Sequence changes in an antibody Fv modelled against a Mesorhizobium DUF6894 domain-containing protein

Target, the DUF6894 protein (possibly a single domain of it): MPRFYFDWDESNELAIVDDIGLELPDLAAAKAEAAQALAEWSKNVVPRADRQELAITVRDGHGDPCLKTHLIFEAIVLQFPN

Starting Fv: VH: QVQLQESGPGLVAPSQSLSITCTVSGFSVSKHIVNWVRQPPGKGLEWLGMIWGKGTTNYNSALKSRLSISKDNSKSQVFLKMNSLHTDDTARYYCARSRHLYLAYWGQGTTVTVSS VL: DIVLTQSPASLSASVGETVTITCRASGNIETSLAWYQQKQGKSPQLLVYYAKRLVDGVPSRFSGSGSGTQYSLKINSLQPDDFGSYYCQHTYVTPFTFGGGTKLEIK

Here is the predicted structure of the unmutated complex.
């Protein structure tokens, strides 16, 4: 079974490296795993800028990126209050 | 290989401060989350807080006013400081490295006794 | 804060029996739940994460299940090495609280 690694990255902040990995049957399984990890992470991060990206980058057994999942927070001022 | 080892004072008087050092090897504290957990004698586990690779912290809300977690990346050390100790703070204190958010690697823990 | 309630608090069983330990969360934790084993005098060890994913090297006689607020750890065909304390922990939102524990003793 192939082994995949799930790195955490913020657009302007910390990357967390996965040095353990997980044996999964295919890329579809890796995508589901990354989605769950991203959802858990996002609940514990408070955006501090008008735009912030949270990402899980999946690496294959050779260490090469093969999938990226992300969530984007974006605050857009439509009109300043009077 | 990944290893964590706690070092603390053993015995501390009430109202004083506790300082515990977690020394790690086999990984960079700049790229991983380290947690603190305690266990009073004969009792369950209590999560105290965590420090992210960049230094952002989250604390147990019940203890937040008394806790501080910090680290020194170059020394591979994570620090726990707790102020205003009470005898109820007597416990074995563990540091643990997360895999994602789950505590995958644990130190052996160090016992701290708060007593007159 | 989310409170985890484990039951039973203690359990006696014989080698070869099957036991189930439960963990109830005070709010939906969306399978963000782990199980740890702690043998007498030792550090805890992670057994299960994401409610049902076994850590590499954990025997297949362990299984986790559940969703929402109700979670279980099942141990089939108990072995002598399985006796000790078991804790659930959620990682849904900080603080990442533990359940009160279940002590599994030999009958």
């Amino acid at each position: 079974m192939p082994r995949f690694y799930f790195d955490w990255d913020e657009s302007n902040e910390l990357a967390i490296v996965d040095d353990i990995g997980l044996e999964l049957p295919d890329l579809a399984a890796a995508k589901a795993e990354a989605a769950q990890a991203l959802a858990e992470w996002s609940k514990n991060v408070v955006p501090r800028a008008d735009r912030q990206e949270l990402a899980i980058t999946v690496r294959d057994g050779h260490g090469d990126p093969c999938l990226k999942t992300h969530l984007i927070f974006e605050a857009i001022v439509l009109q300043f209050p009077n | 290989q990944v290893q964590l080892q706690e070092s603390g004072p053993g015995l501390v008087a009430p109202s004083q401060s506790l300082s515990i050092t977690c020394t790690v090897s086999g990984f960079s504290v700049s790229k991983h989350i380290v947690n603190w957990v305690r266990q009073p004698p004969g009792k369950g586990l209590e999560w105290l807080g965590m420090i992210w690779g960049k230094g952002t912290t989250n604390y147990n809300s019940a203890l937040k006013s008394r806790l501080s977690i910090s680290k020194d990346n170059s020394k591979s050390q994570v620090f726990l400081k707790m102020n205003s100790l009470h005898t109820d703070d007597t416990a074995r204190y563990y540091c643990a490295r997360s895999r994602h958010l789950y505590l995958a690697y644990w130190g052996q823990g160090t016992t701290v006794t708060v007593s007159s | 804060d989310i409170v985890l309630t484990q039951s039973p608090a203690s359990l006696s069983a014989s080698v070869g029996e099957t036991v189930t330990i439960t963990c109830r969360a005070s709010g939906n934790i969306e399978t963000s739940l782990a199980w740890y084993q702690q043998k007498q005098g030792k550090s805890p060890q992670l057994l299960v994460y994401y409610a049902k994913r076994l850590v590499d090297g954990v025997p297949s006689r362990f299984s986790g299940s559940g969703s929402g607020t109700q979670y279980s750890l099942k141990i089939n065909s108990l072995q002598p090495d399985d006796f000790g304390s078991y804790y659930c922990q959620h990682t849904y939102v900080t603080p990442f609280t533990f359940g009160g524990g279940t002590k599994l003793e030999i009958k």

The site comprised a helical face of the target from Glu33 to Asn44, strand residues including Phe6, Trp8, Leu14 and Ile16, and a loop from Val17 to Leu24 that mixed acidic and nonpolar side chains. Antibody residues are labelled heavy or light and numbered sequentially along each chain. All structures and effects on binding were computed rather than measured, and may be mistaken. Each design was made from, and compared with, the best one so far, called the parent sequence.

Heavy p.Trp52Tyr, in CDR-H2, was predicted to weaken binding. The tryptophan had rested against target Trp8 and Trp41, whereas tyrosine met Ile16, and heavy His100 lost its hydrogen bond to target Trp8. The smaller ring probably could not span the aromatic pair.

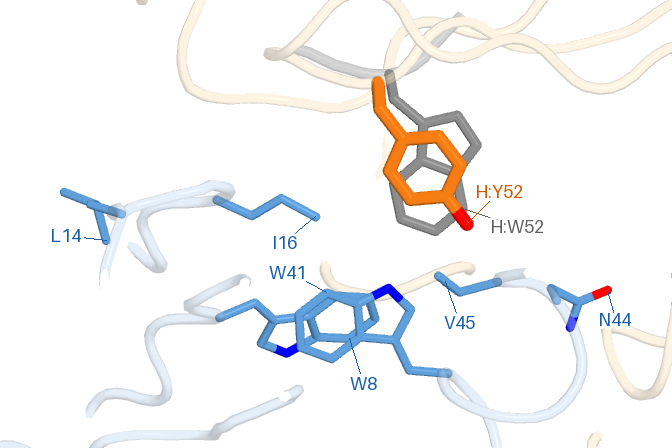
Heavy p.Trp52Tyr, with the old side chain in gray, the new one in orange and target residues including Trp8, Ile16 and Trp41 in blue. These views use one predicted model apiece and draw its polar contacts as dashes; some don't hold up in repeat predictions, and the text doesn't count them.

Together, heavy p.Lys31Leu (CDR-H1) and p.Tyr105Phe (CDR-H3) were predicted to strengthen binding. Leucine kept the main-chain hydrogen bond and packing with target Val17 and added a nonpolar contact with Leu14, while either ring at heavy 105 lay against target Ile20. The added contact was a plausible cause, although the changes were not separated. Both entered the parent sequence.

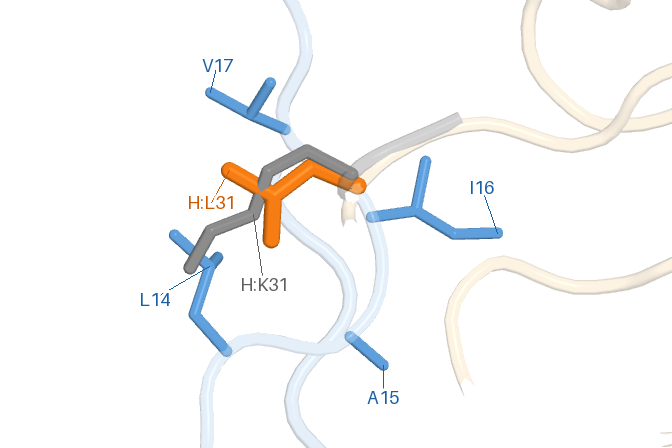
Heavy p.Lys31Leu beside target Leu14 to Val17.

The CDR-H3 pair heavy p.Arg97Leu and p.Arg99Asn was predicted to be very harmful. The arginines had formed salt bridges with target Asp19 and Asp18, respectively. Leucine made no lasting contact and asparagine retained only the packing on target Ile20, suggesting that the acidic loop needed polar partners able to reach it.

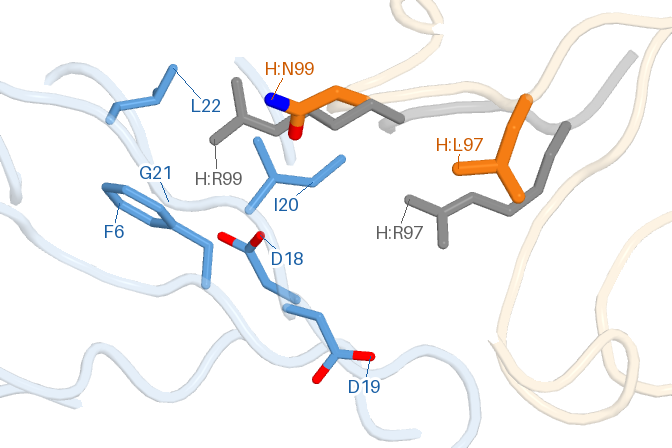
Heavy p.Arg97Leu and p.Arg99Asn with target Asp18, Asp19 and Ile20.

Heavy p.His100Asn with p.Leu101Arg, also in CDR-H3, was predicted to weaken binding greatly. The original pair had covered target Phe6, Trp8, Ala37 and Glu40. The altered Fv could not be placed reliably on the target, so its contacts were unknown, but a small amide and a charge may have suited this largely nonpolar patch poorly.

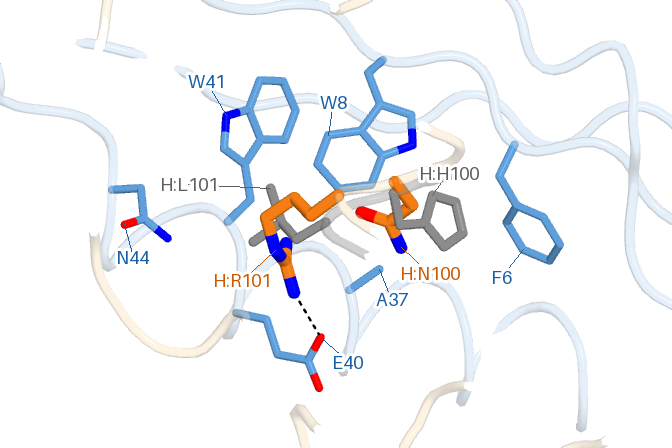
Heavy p.His100Asn and p.Leu101Arg with target Phe6, Trp8, Ala37 and Glu40.

Weaker binding was predicted for heavy p.Lys54Arg (CDR-H2) combined with light p.Thr31Ser (CDR-L1). Arginine traded the lysine's salt bridge to target Glu10 for one to Glu13, a hydrogen bond to the Glu10 backbone and packing on Ala15. Serine lost the threonine's hydrogen bond to target Gln36, and CDR-H3 lost some contact with target Trp8. These losses apparently outweighed the gains.

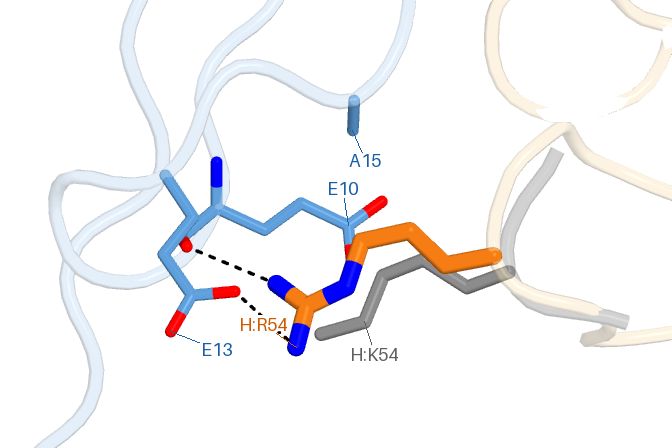
Heavy p.Lys54Arg near target Glu10, Glu13 and Ala15.

Light p.Glu30Trp (CDR-L1) and p.Asp56Trp (CDR-L2) were jointly predicted to be severely harmful. The acids had paired with target Lys43 and Arg3, respectively, and no dependable model of the new complex emerged. Lost charge pairing, added bulk or both could have been responsible.

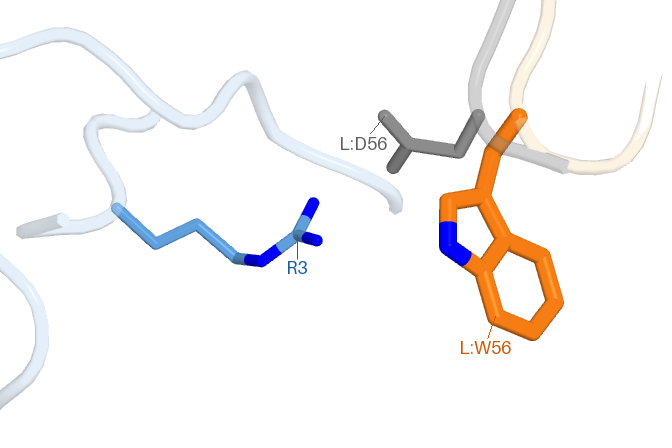
Light p.Asp56Trp beside target Arg3.

A design carrying heavy p.His100Asp and light p.Val93His (CDR-L3) was predicted to weaken binding. Aspartate gave up the histidine's contacts with target Phe6, Trp8 and Ala37 and only grazed Trp41, while heavy Arg99 lost its salt bridge to target Asp18. Light 93 was marginal to the interface before and after, making the charge beside the aromatic patch the likelier cause.

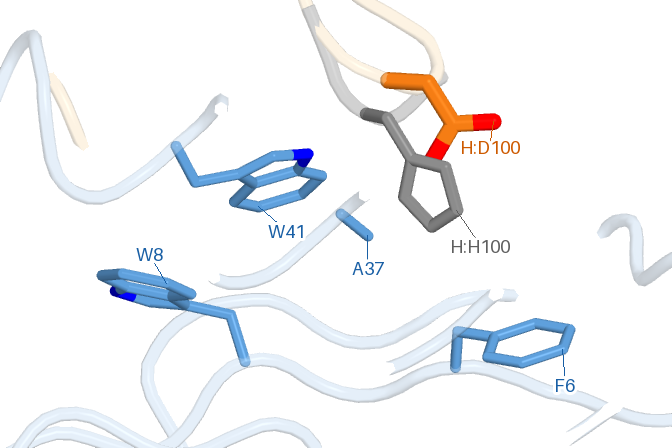
Heavy p.His100Asp with target Phe6, Trp8, Ala37 and Trp41.

Combining heavy p.Gly53Val (CDR-H2) with light p.Tyr92Arg (CDR-L3) was predicted to weaken binding sharply. Valine reached target Ala15 and Ile16, where glycine had made no stable contact. Arginine still lay against target Lys43, but brought a like charge to it and lost the tyrosine's backbone hydrogen bond to Asn44. Repulsion was a reasonable explanation, although replacing glycine might also have strained CDR-H2.

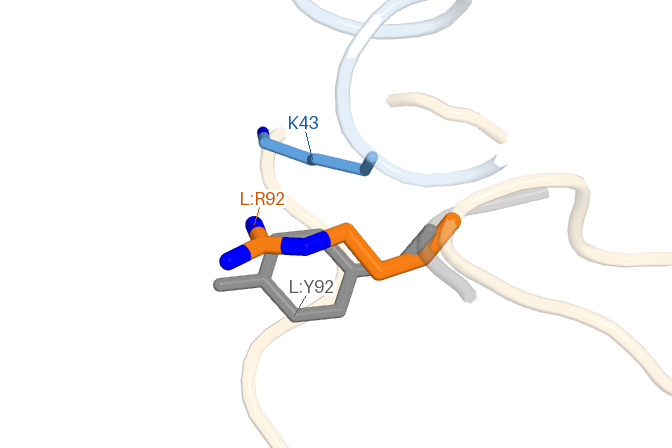
Light p.Tyr92Arg beside target Lys43.

Heavy p.Arg99His with p.Leu101Phe was predicted to be helpful. Histidine replaced the salt bridge to target Asp18 with a hydrogen bond and extended the packing from Ile20 to Leu22, which light Tyr49 now also touched. Phenylalanine kept the leucine's contacts with target Trp8 and Glu40 and added Trp41. Broader nonpolar coverage seemed to offset losses that included the hydrogen bond from heavy His100 to target Trp8. Both changes joined the parent sequence.

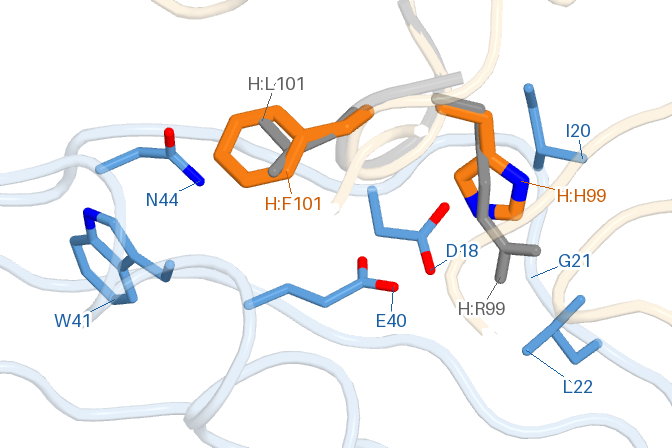
Heavy p.Arg99His and p.Leu101Phe with target Asp18, Ile20, Leu22 and Trp41.

Much weaker binding was predicted when heavy p.His100Asp accompanied the reversion heavy p.Phe101Leu. Aspartate stayed against target Trp8 but sat close to the negative charges of Glu33 and Glu40, and leucine no longer reached Trp41. Heavy His99 also lost target Asp18 and Leu22. Repulsion probably compounded the reduced packing.

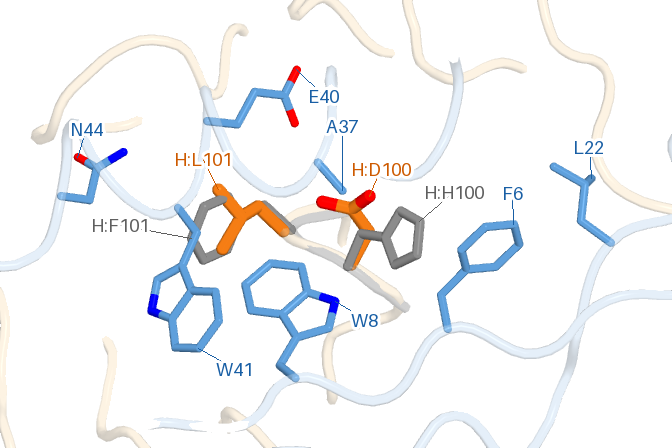
Heavy p.His100Asp and p.Phe101Leu with target Trp8, Leu22, Glu40 and Trp41.

On its own, heavy p.Lys54Trp was predicted to be harmful. The indole settled against target Ala15 and Ile16 at the cost of the salt bridge to Glu10. Arginine had lost the same bridge, so this pairing appeared to be worth more than extra packing nearby.

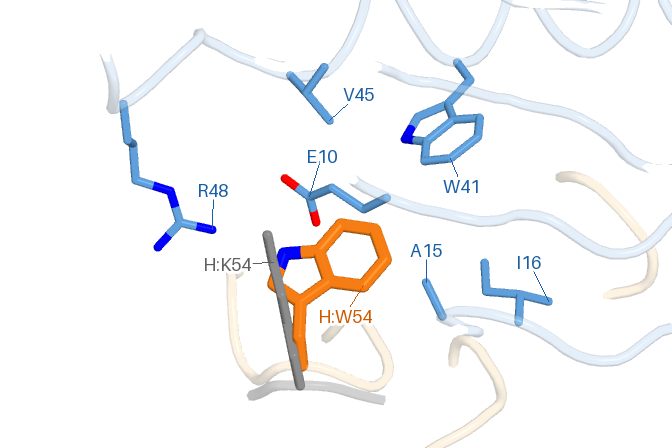
Heavy p.Lys54Trp near target Glu10, Ala15 and Ile16.

Heavy p.Ile33Val (CDR-H1) together with p.Phe101Leu was predicted to weaken binding. Valine preserved the contact with target Ile16, but leucine again lost Trp41, and light Glu30 exchanged its salt bridge to target Lys43 for a backbone hydrogen bond to Gln36. This was consistent with a preference for a ring at heavy 101, though the shorter valine could have contributed.

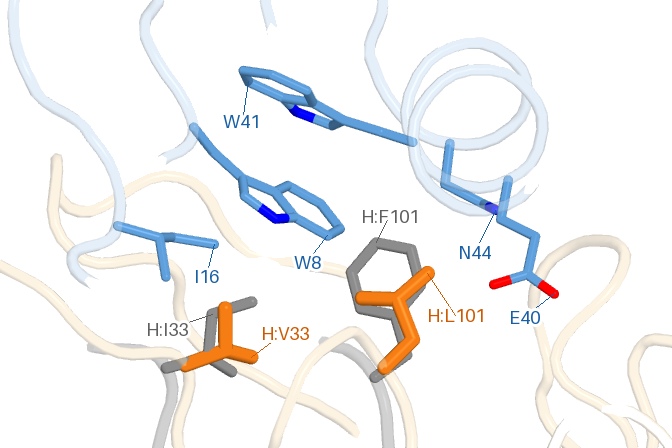
Heavy p.Ile33Val and p.Phe101Leu with target Trp8, Ile16 and Trp41.

Light p.Arg53Ser, in CDR-L2, was predicted to be harmless, leaving binding about the same. Arginine had packed against target Glu33 and formed a salt bridge with it, whereas serine scarcely reached it. The bridge may have added little, as is common where water competes for the charges. The parent sequence kept arginine.

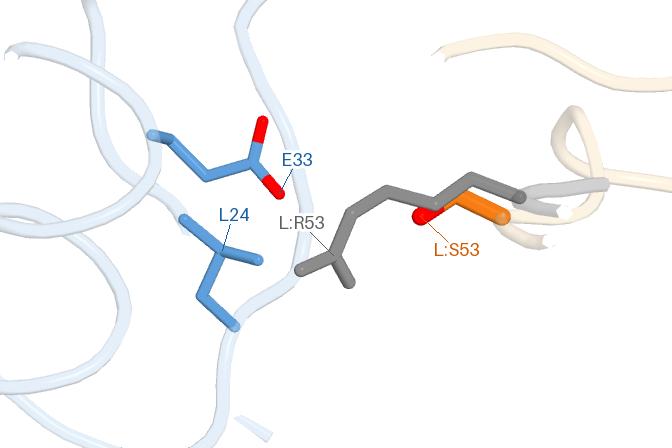
Light p.Arg53Ser near target Leu24 and Glu33.

For heavy p.Trp52Glu, the prediction was weaker binding. Tryptophan had contacted target Trp8, Ile16 and Trp41 in this parent sequence, and glutamate held none of them. As with tyrosine, the result suggested that this surface called for a large nonpolar ring.

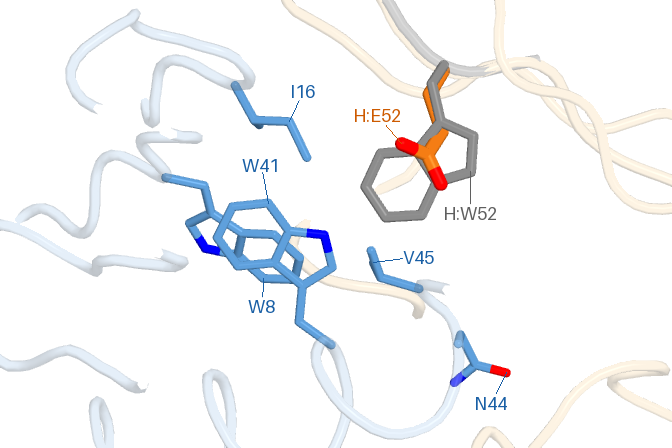
Heavy p.Trp52Glu with target Trp8, Ile16 and Trp41.

Pairing heavy p.Leu31Pro with light p.Tyr92Phe was predicted to be harmful. Proline retained the main-chain hydrogen bond and packing with target Val17 but lost Leu14, while phenylalanine reproduced the tyrosine's contacts with target Lys43 and Asn44. The lost packing or proline's rigidity seemed the more likely cause, but neither change was tested alone.

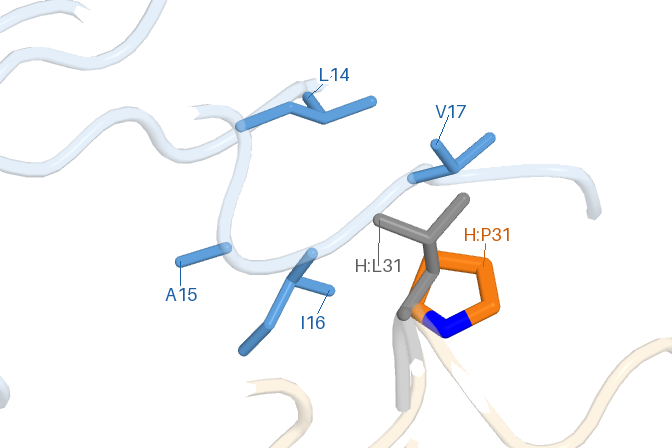
Heavy p.Leu31Pro beside target Leu14 to Val17.

In CDR-H1, heavy p.Phe27Lys and p.His32Val were together predicted to weaken binding. Lysine turned a glancing contact with target Asp19 into a salt bridge, but valine lost the histidine's hydrogen bond to the Val17 backbone and made no stable contact. Light Tyr50 also came away from target Glu40. The new bridge and some added packing nearby apparently did not compensate.

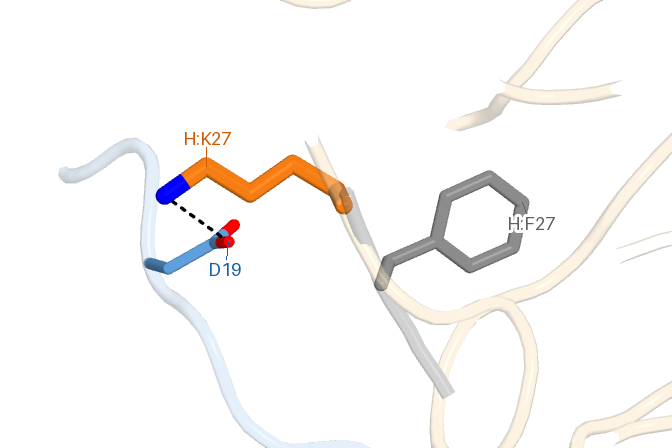
Heavy p.Phe27Lys beside target Asp19.

Heavy p.Leu31Phe was predicted to leave binding essentially unchanged. Like leucine, phenylalanine touched target Leu14 and Val17 and kept the main-chain hydrogen bond, suggesting that either nonpolar side chain had enough reach. Leucine remained in the parent sequence.

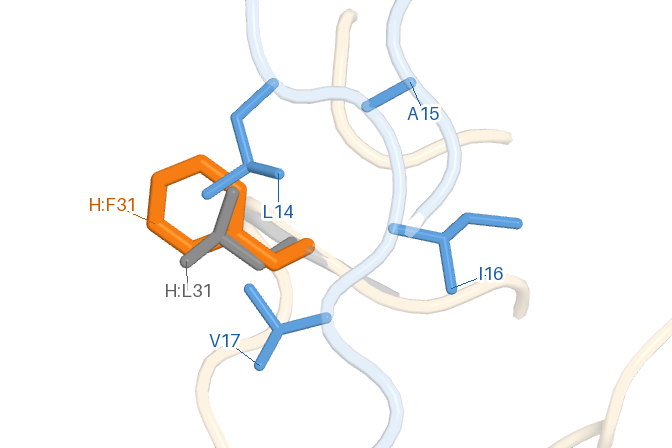
Heavy p.Leu31Phe beside target Leu14 to Val17.

The single change heavy p.His100Phe was predicted to strengthen binding. In the parent sequence, histidine had packed only against target Trp8, whereas phenylalanine also engaged Phe6, Leu22 and Ala37. Filling this nonpolar pocket appeared to outweigh polar losses elsewhere, including the hydrogen bond from heavy Tyr102 to target Glu40 and the salt bridge from light Glu30 to target Lys43. The change was retained.

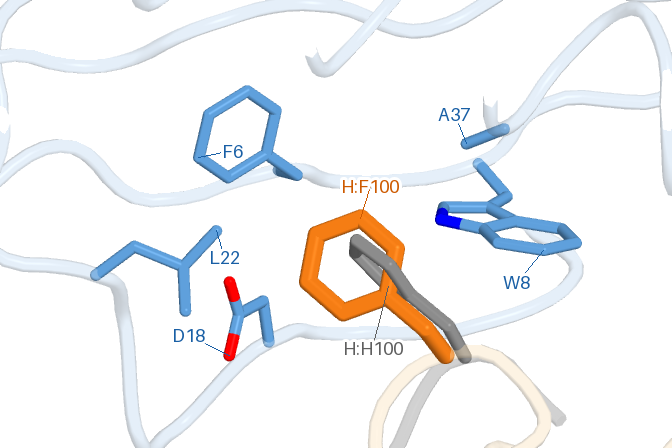
Heavy p.His100Phe with target Phe6, Trp8, Leu22 and Ala37.

The best design thus carried heavy p.Lys31Leu, p.Arg99His, p.His100Phe, p.Leu101Phe and p.Tyr105Phe, with an unaltered light chain. It was predicted to bind far more strongly than the starting Fv, and its interface was modelled with confidence.

Final Fv: VH: QVQLQESGPGLVAPSQSLSITCTVSGFSVSLHIVNWVRQPPGKGLEWLGMIWGKGTTNYNSALKSRLSISKDNSKSQVFLKMNSLHTDDTARYYCARSHFFYLAFWGQGTTVTVSS VL: DIVLTQSPASLSASVGETVTITCRASGNIETSLAWYQQKQGKSPQLLVYYAKRLVDGVPSRFSGSGSGTQYSLKINSLQPDDFGSYYCQHTYVTPFTFGGGTKLEIK

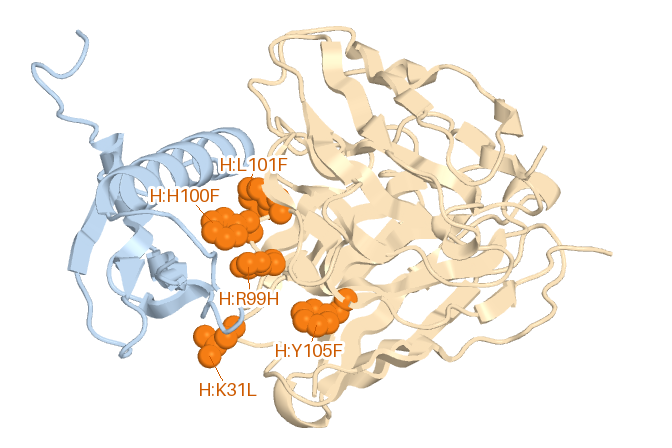
The final complex, with the target in pale blue, the Fv in pale orange and side chains that differ from the start as orange spheres.

Overall, the predictions favored aromatic coverage of the nonpolar surface formed by target Phe6, Trp8, Leu22, Ala37 and Trp41. Single changes supported tryptophan at heavy 52 and phenylalanine at heavy 100, and paired changes pointed to phenylalanine at heavy 101. Around this core, they favored leucine or phenylalanine at heavy 31 to reach target Leu14, and lysine at heavy 54 to pair with target Glu10. On the evidence of paired changes, the target loop was best served by heavy His32 at target Val17, heavy Arg97 at target Asp19, and heavy His99, which both bonded to target Asp18 and packed beside it. The light chain mainly covered the helix, where an uncharged ring at light 92 faced target Lys43 and the salt bridge from light Arg53 seemed dispensable. The predictions disfavored designs with smaller or charged side chains in the aromatic core, particularly an acid at heavy 100, as well as those with a positive charge beside target Lys43, proline at heavy 31, or tryptophans replacing both acids at light 30 and 56.